The target is the putative mRNA interferase YoeB from bacteria.

Target sequence: MYPIHLSKKAVKDIASLRKENPKYAAKLWDLILDIFKHPFTGIGEPEALKGDLRGWWSRRITQKHRLVYRIKNEVLEIASCYGHYGDK

Starting nanobody, numbered sequentially along the chain: EVQLVESGGGLVQPGGSLRLSCTASGMISGIYFMGWYRQAPGNQRELAATIIPGGRIYYADSVKGRFTISRDKNTVYLQMNSLKPEDTAVYYCHLMPIGDDGRSIFYWGQGTQVTVSS

Folding the sequences together gives this model.
């Protein structure tokens, strides 16, 4: 298990997910539990990001929303979880 | 500062039951994980069951249907039924609140031994 560090954006994003649909917030926490078990495989189609986001990973919350995260110094850092990065 | 005090471990025969309890010294509110990890000899510590943010409950596949987590005020319980030898482990109470600044803090209990042996 990793300590969690939410960015300022991620804190706001969690509130936005819950307000839009509580099931989206529930999905976010399911993804985080799966990351604790296997950080780079599992549910939500984990994907290593490229370019400016190199070193970060994503998992799908919904068609629109992605969890953007990394493991650094044994900490789970969450950059965002509302909306989509990059191409989509 | 939060302290976690666990109890309820012991030796039991296969098919038996145990109930673990964990009491937190302070109020638990906001975004948090609270539950039970276990560590068998020679293995890494693994999540067995937890209350997750929003109040839903997660169970590892290995315990689903046999273990039940519940909470009453500052105490979390793990009811363990149909125990198997592979459930033998040290069980750790765990609390991880996430503060308003987005940072989490780890709290662990001292661990309680559960041994399932004929």
């Amino acid at each position: 298990m990793y300590p969690i560090h939410l960015s300022k954006k991620a804190v706001k994003d969690i509130a936005s997910l819950r307000k839009e649909n509580p099931k989206y917030a529930a999905k976010l926490w399911d993804l985080i539990l799966d990351i604790f078990k296997h950080p780079f495989t599992g549910i939500g189609e984990p994907e290593a990001l490229k370019g400016d986001l190199r070193g970060w990973w994503s998992r799908r919350i919904t068609q629109k929303h992605r969890l953007v995260y990394r493991i650094k110094n044994e900490v789970l850092e969450i950059a965002s979880c509302y909306g989509h990065y990059g191409d989509k | 500062e939060v302290q976690l005090v666990e109890s309820g471990g012991g030796l039991v025969q296969p098919g038996g039951s145990l109930r673990l309890s964990c009491t937190a010294s302070g109020m638990i509110s906001g975004i948090y994980f609270m539950g039970w990890y276990r560590q068998a000899p020679g293995n890494q510590r693994e999540l067995a069951a937890t209350i997750i943010p929003g109040g839903r409950i997660y169970y590892a596949d290995s315990v689903k249907g046999r273990f039940t987590i519940s909470r009453d005020k500052n105490t979390v319980y793990l009811q363990m039924n149909s125990l198997k030898p592979e459930d033998t482990a040290v069980y750790y109470c765990h609390l991880m609140p996430i503060g308003d600044d987005g940072r989490s803090i780890f709290y662990w209990g001292q661990g309680t031994q559960v041994t399932v042996s004929s």

All structures and binding changes here are computed rather than measured, reflecting how a prediction model rates each variant's interface.

The first round makes p.Tyr58Trp + p.Ile98Tyr in the nanobody. Tyr58, in CDR2, rests on target Leu33 and hydrogen-bonds to Lys37, while Ile98, in CDR3, lies against target Ile4, Leu6 and Trp29. The variant scores far below the starting design, which remains the reference. The model cannot place it reliably, perhaps because one or both larger rings crowd the interface.

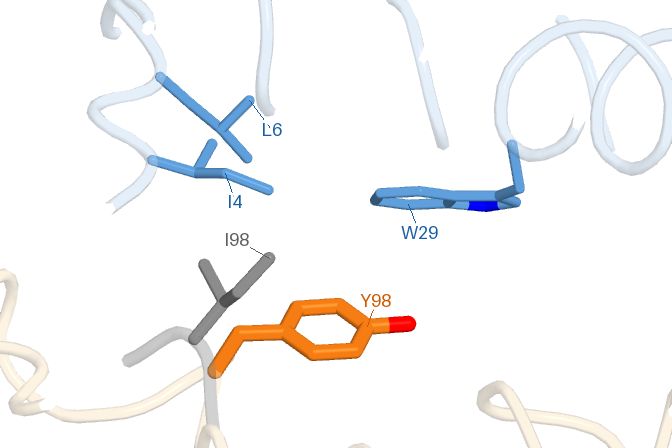
The p.Ile98Tyr replacement overlaid on the earlier pose near target Ile4, Leu6 and Trp29, with the old side chain gray, the new one orange and target residues blue. Here and below, any dashes link polar atoms that lie close in one sampled model; the text counts only contacts that most of the models share.

Next, p.Pro53Phe replaces a CDR2 proline that sits against target Trp29. Computed binding goes down. The phenylalanine finds no lasting contact, although the binder's Ile52 reaches Trp29 and its Tyr58 leans on target Lys37. Proline's compact ring probably fits here better.

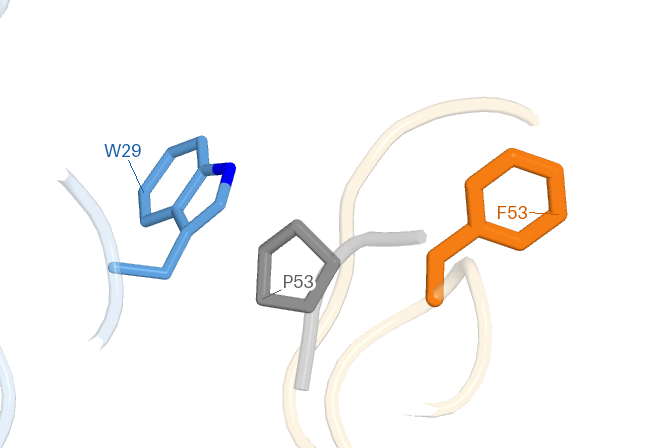
The p.Pro53Phe replacement beside target Trp29.

In CDR3 comes p.Ser104Glu + p.Phe106Tyr. Ser104 hydrogen-bonds to the backbone of target Ile4, and Phe106 covers target Met1, Tyr2 and Pro3. The pair ranks far lower, and no dependable complex emerges. Added bulk or polarity may disturb the fit along the target's N-terminus.

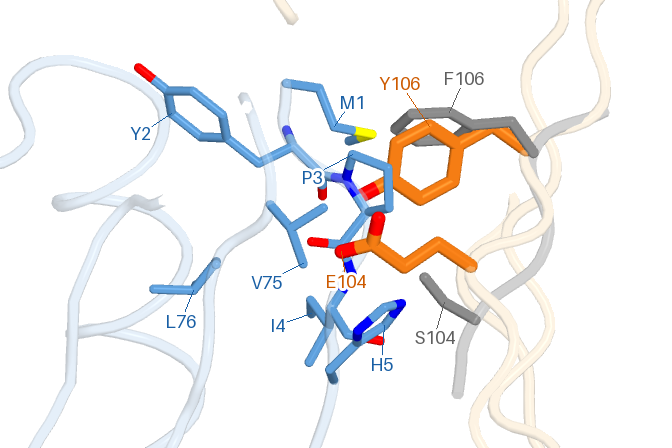
The p.Ser104Glu + p.Phe106Tyr replacements overlaid on the earlier pose near target Met1 through His5.

With p.Arg56Lys, the round alters a CDR2 residue that forms a salt bridge to target Asp30. The variant is predicted to bind worse. Lysine keeps the bridge, so charge alone seems insufficient; arginine's broader, flatter tip may suit this spot on the helix better.

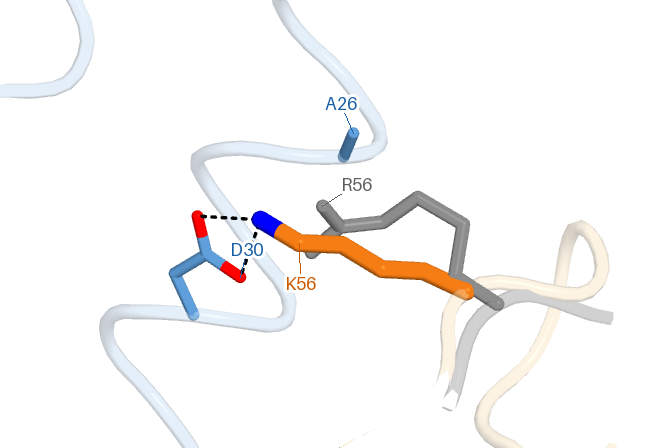
The p.Arg56Lys replacement with target Ala26 and Asp30.

The replacement p.Asp100Asn removes a charge from a CDR3 residue that only grazes target Val11. Computed binding is essentially unchanged, and the reference stays. Asparagine makes no persistent contact, suggesting that this charge matters little.

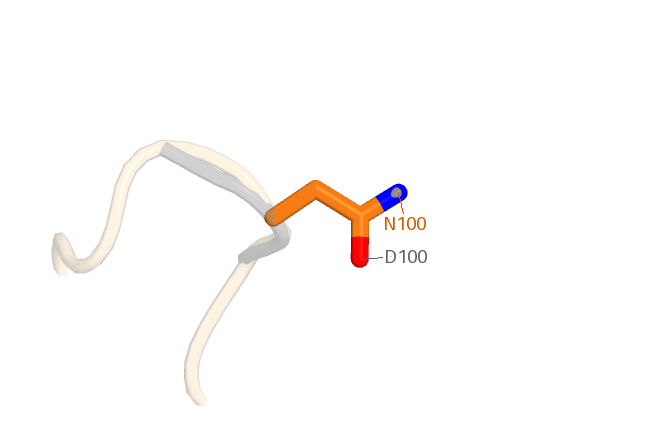
The p.Asp100Asn replacement, with no target residue close enough to draw.

Next door, p.Asp101Glu lengthens a side chain that just brushes target Leu6. By the model, this variant is far less likely to bind, and its placement is uncertain. The contacts do not explain this, though aspartate may help shape the CDR3 turn.

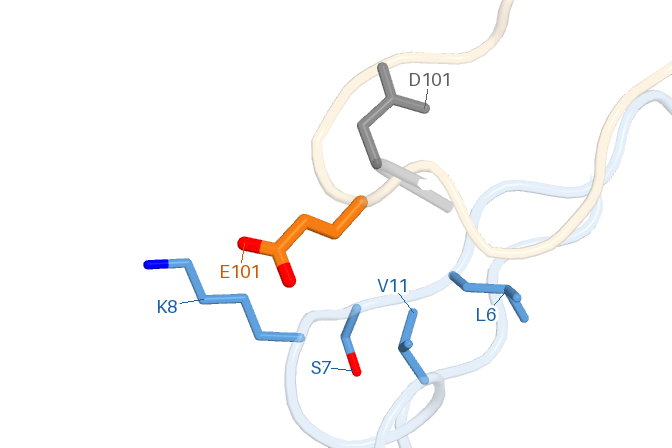
The p.Asp101Glu replacement near target Leu6, Ser7, Lys8 and Val11.

The following round combines p.Pro53Leu + p.Gly102Ser. Pro53 touches target Trp29, and Gly102 in CDR3 shares a backbone hydrogen bond with target Leu6. The result scores far below the reference, with no trustworthy arrangement. Proline and glycine both have unusual backbone preferences, so either replacement could distort a loop.

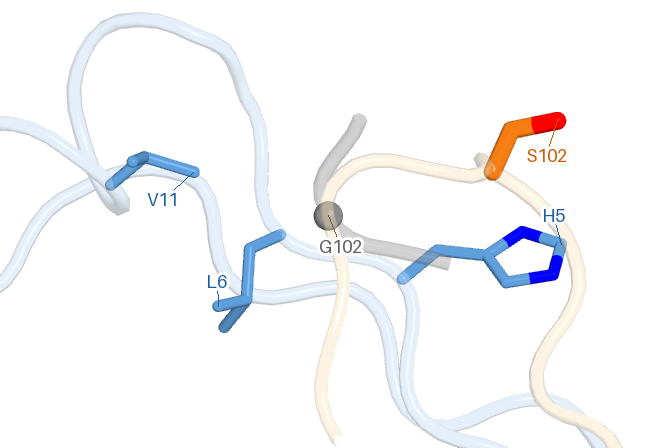
The p.Gly102Ser replacement overlaid on the earlier pose near target His5, Leu6 and Val11.

Then comes p.Phe33Leu + p.Gly102Arg. The binder's Phe33, in CDR1, nestles among target Trp29, Leu33 and Phe36, while Gly102 bonds to the target's Leu6 backbone. Computed binding drops steeply, and the model settles on no clear complex. Leucine may underfill the hydrophobic patch, or arginine may crowd the turn.

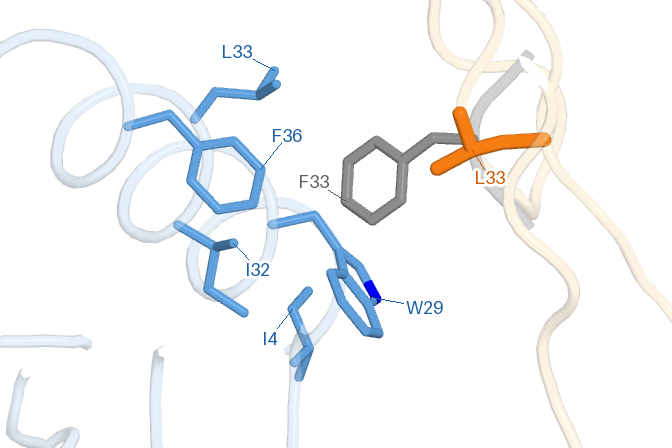
The p.Phe33Leu replacement overlaid on the earlier pose among target Ile4, Trp29, Ile32, Leu33 and Phe36.

In p.Asp100His + p.Gly102Leu, the old residues are the aspartate skimming target Val11 and the glycine bonded to target Leu6. This variant ranks far lower and cannot be positioned with confidence. Losing glycine is a recurring suspect, though it has so far always come with another replacement.

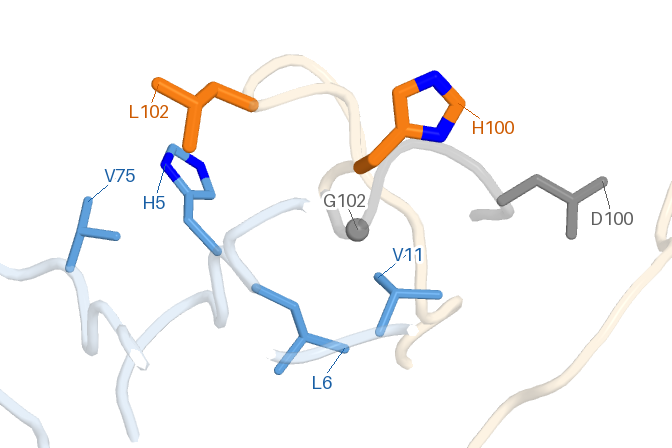
The p.Asp100His + p.Gly102Leu replacements overlaid on the earlier pose near target His5, Leu6 and Val11.

Two charges arrive with p.Ile52Arg + p.Phe106Arg, replacing CDR2's contact with target Leu33 and CDR3's cover over target Met1 to Pro3. The design is predicted to bind far worse. Arg52 does touch target Trp29 and Leu33 and bridge to Asp30, and Arg106 meets target Pro3 and hydrogen-bonds to Met1's backbone. However, the binder's Phe33 loses target Phe36. The new polar links may not repay the disturbed hydrophobic packing.

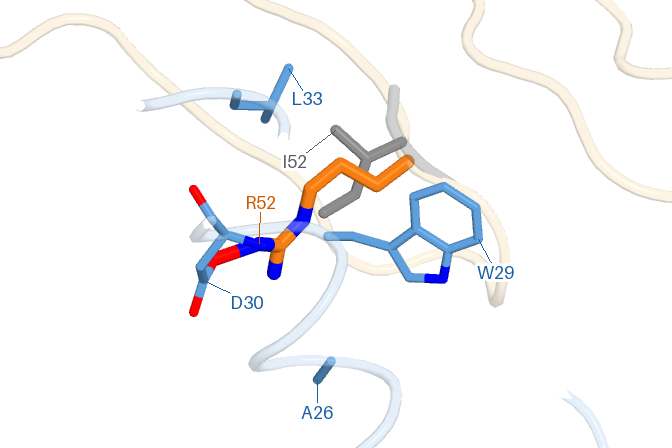
The p.Ile52Arg replacement with target Ala26, Trp29, Asp30 and Leu33.

On its own, p.Ser104Ile changes the serine that lies against target Ile4 and bonds to its backbone. It scores far below the reference and yields no reliable binding mode. Isoleucine is bulkier and has no hydroxyl, so this position probably needs a small hydrogen-bonding side chain, which would also fit the earlier glutamate result.

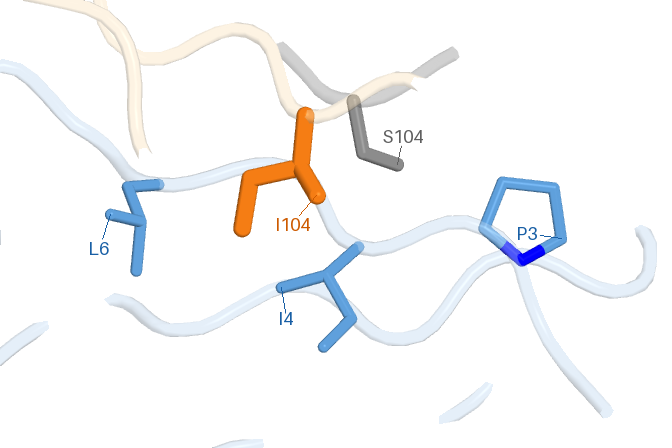
The p.Ser104Ile replacement near target Pro3, Ile4 and Leu6.

At the base of CDR2, p.Thr50Val swaps a hydroxyl for a methyl in a residue making only glancing contact with target Leu33. Computed binding falls. Valine lightly touches target Met1 instead, and the binder's Tyr58 settles against target Lys37. These small shifts offer no clear explanation.

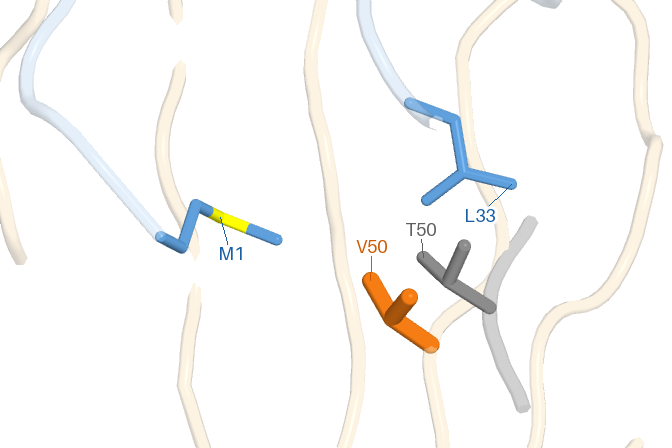
The p.Thr50Val replacement with target Met1 and Leu33.

Back in CDR3, the round tests p.Ile105Thr + p.Phe106Leu. Ile105 has no consistent target contact, while Phe106 spans target Met1, Tyr2 and Pro3. The variant scores above the reference and takes its place, so both replacements carry forward. Thr105 stays off the target, and Leu106 keeps Met1 and Pro3 but releases Tyr2. The binder's Met96 gains target Pro3 as its Ile98 loses target Ile4. A smaller hydrophobic residue may sit more easily here, but the threonine could equally deserve the credit.

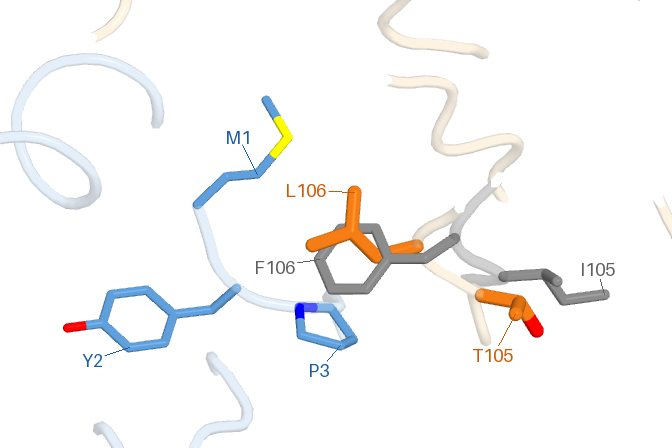
The p.Ile105Thr + p.Phe106Leu replacements with target Met1, Tyr2 and Pro3.

On this background comes p.Asp100Trp + p.Arg103Asn. Asp100 lies at the edge of target Val11, and Arg103 rests along target His5. The model finds the pair far less likely to bind. Tryptophan still only skims Val11, while asparagine scarcely reaches target Ile4 and His5. Lost packing on His5 is a plausible cause, though the bulky tryptophan may contribute.

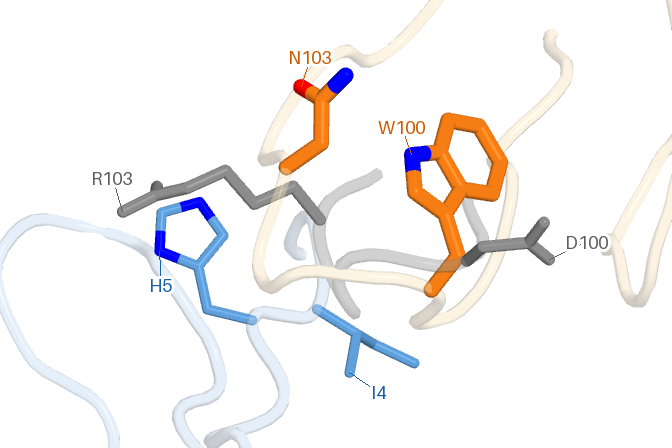
The p.Asp100Trp + p.Arg103Asn replacements with target Ile4 and His5.

The replacement p.Pro53Thr revisits the proline against target Trp29. It ranks far lower. Threonine holds no stable contact, and the interface shifts: binder Ile52 moves from target Leu33 to Trp29, binder Met96 and Ile98 lose target Phe36 and Trp29 respectively, and binder Tyr58 and Asp61 pick up contacts with target Lys37. Since both large and small substitutes fare poorly, proline's shape and rigidity probably matter.

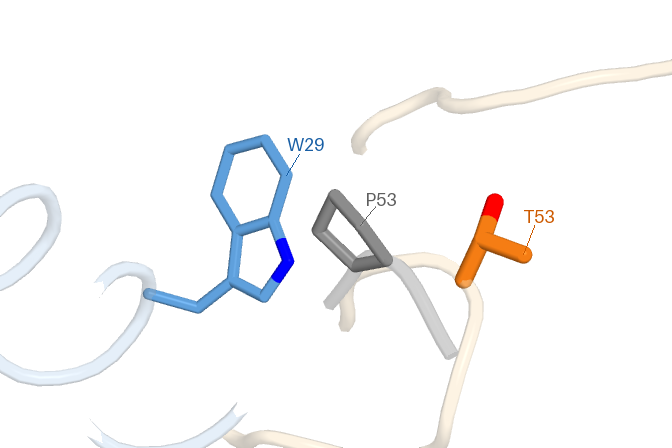
The p.Pro53Thr replacement beside target Trp29.

Now p.Gly102Val alone replaces the glycine whose backbone pairs with target Leu6. Computed binding falls sharply, leaving no credible pose. Here the loss belongs to this position alone. Together with the serine, arginine and leucine variants, it suggests that the turn needs glycine's flexibility or has no room for a side chain.

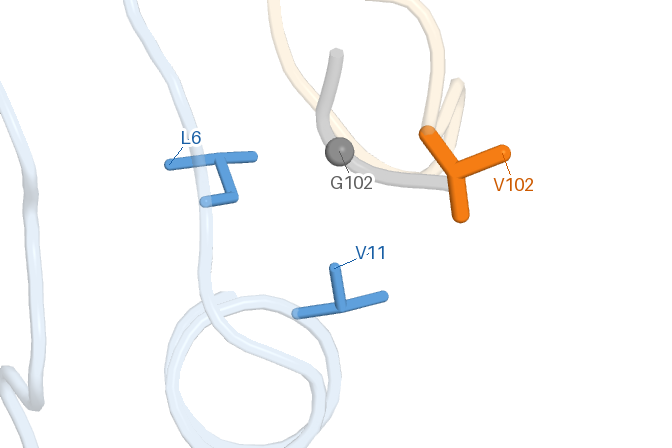
The p.Gly102Val replacement near target Leu6 and Val11.

With p.Ile52Ala, the round trims the CDR2 residue lying on target Leu33. The variant is predicted to bind better and becomes the reference. Alanine still touches Leu33. Framework Tyr37 gains a hydrogen bond to the backbone of target Met1, framework Leu47 also meets Met1, and binder Arg56 reaches target Ala26. Meanwhile, binder Met96 loses target Pro3 and Phe36, and binder Ile98 loses target Trp29. Less bulk may let the nanobody settle into a better overall fit.

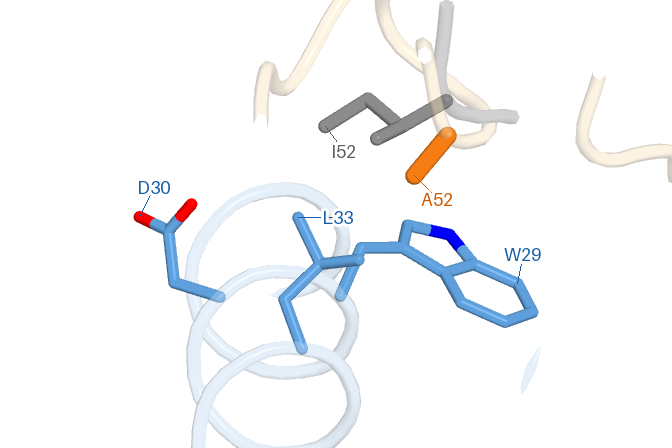
The p.Ile52Ala replacement with target Trp29, Asp30 and Leu33.

The best design overall carries p.Ile52Ala + p.Ile105Thr + p.Phe106Leu. It ranks far above the start, with a confidently predicted interface.

Final sequence: EVQLVESGGGLVQPGGSLRLSCTASGMISGIYFMGWYRQAPGNQRELAATIAPGGRIYYADSVKGRFTISRDKNTVYLQMNSLKPEDTAVYYCHLMPIGDDGRSTLYWGQGTQVTVSS

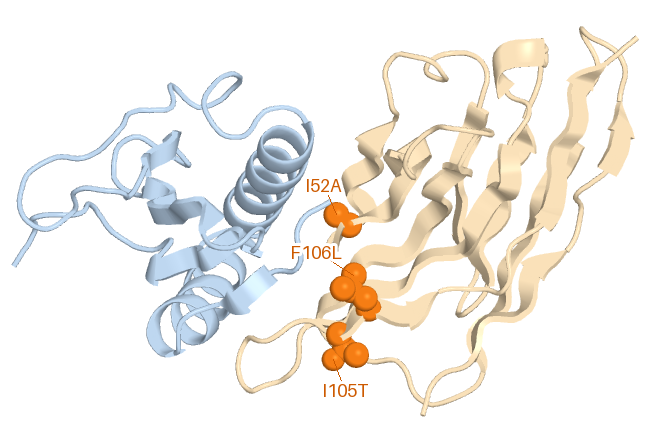
The final complex, with the target pale blue, the binder pale orange and side chains that differ from the start as orange spheres.

The predictions favor a binder that holds two parts of YoeB together. Along the target's N-terminal stretch, CDR3 pairs its backbone with Leu6 and Ile4 through Gly102 and Ser104, which are best kept as they are. Binder Arg103 covers target His5, while hydrophobic Met96, Ile98 and Leu106 cover Met1, Pro3, Ile4 and Leu6. Binder Tyr37, Leu47 and His94 also surround target Met1.

On the target's helix, Trp29, Leu33 and Phe36 meet a hydrophobic group built around the binder's aromatic Phe33, with Ile31 and Tyr58 alongside. The model prefers proline at binder position 53, small alanine at 52 and arginine at 56 opposite target Asp30, while binder Asp61 pairs with target Lys37.

The predictions argue against any side chain at binder position 102, bulk at 104 and loss of Pro53. Even conservative replacements at Thr50, Arg56 and Asp101 lower computed binding. No variant with a larger side chain ranks higher, so the model appears to favor keeping the backbone pairing and trimming selectively around it.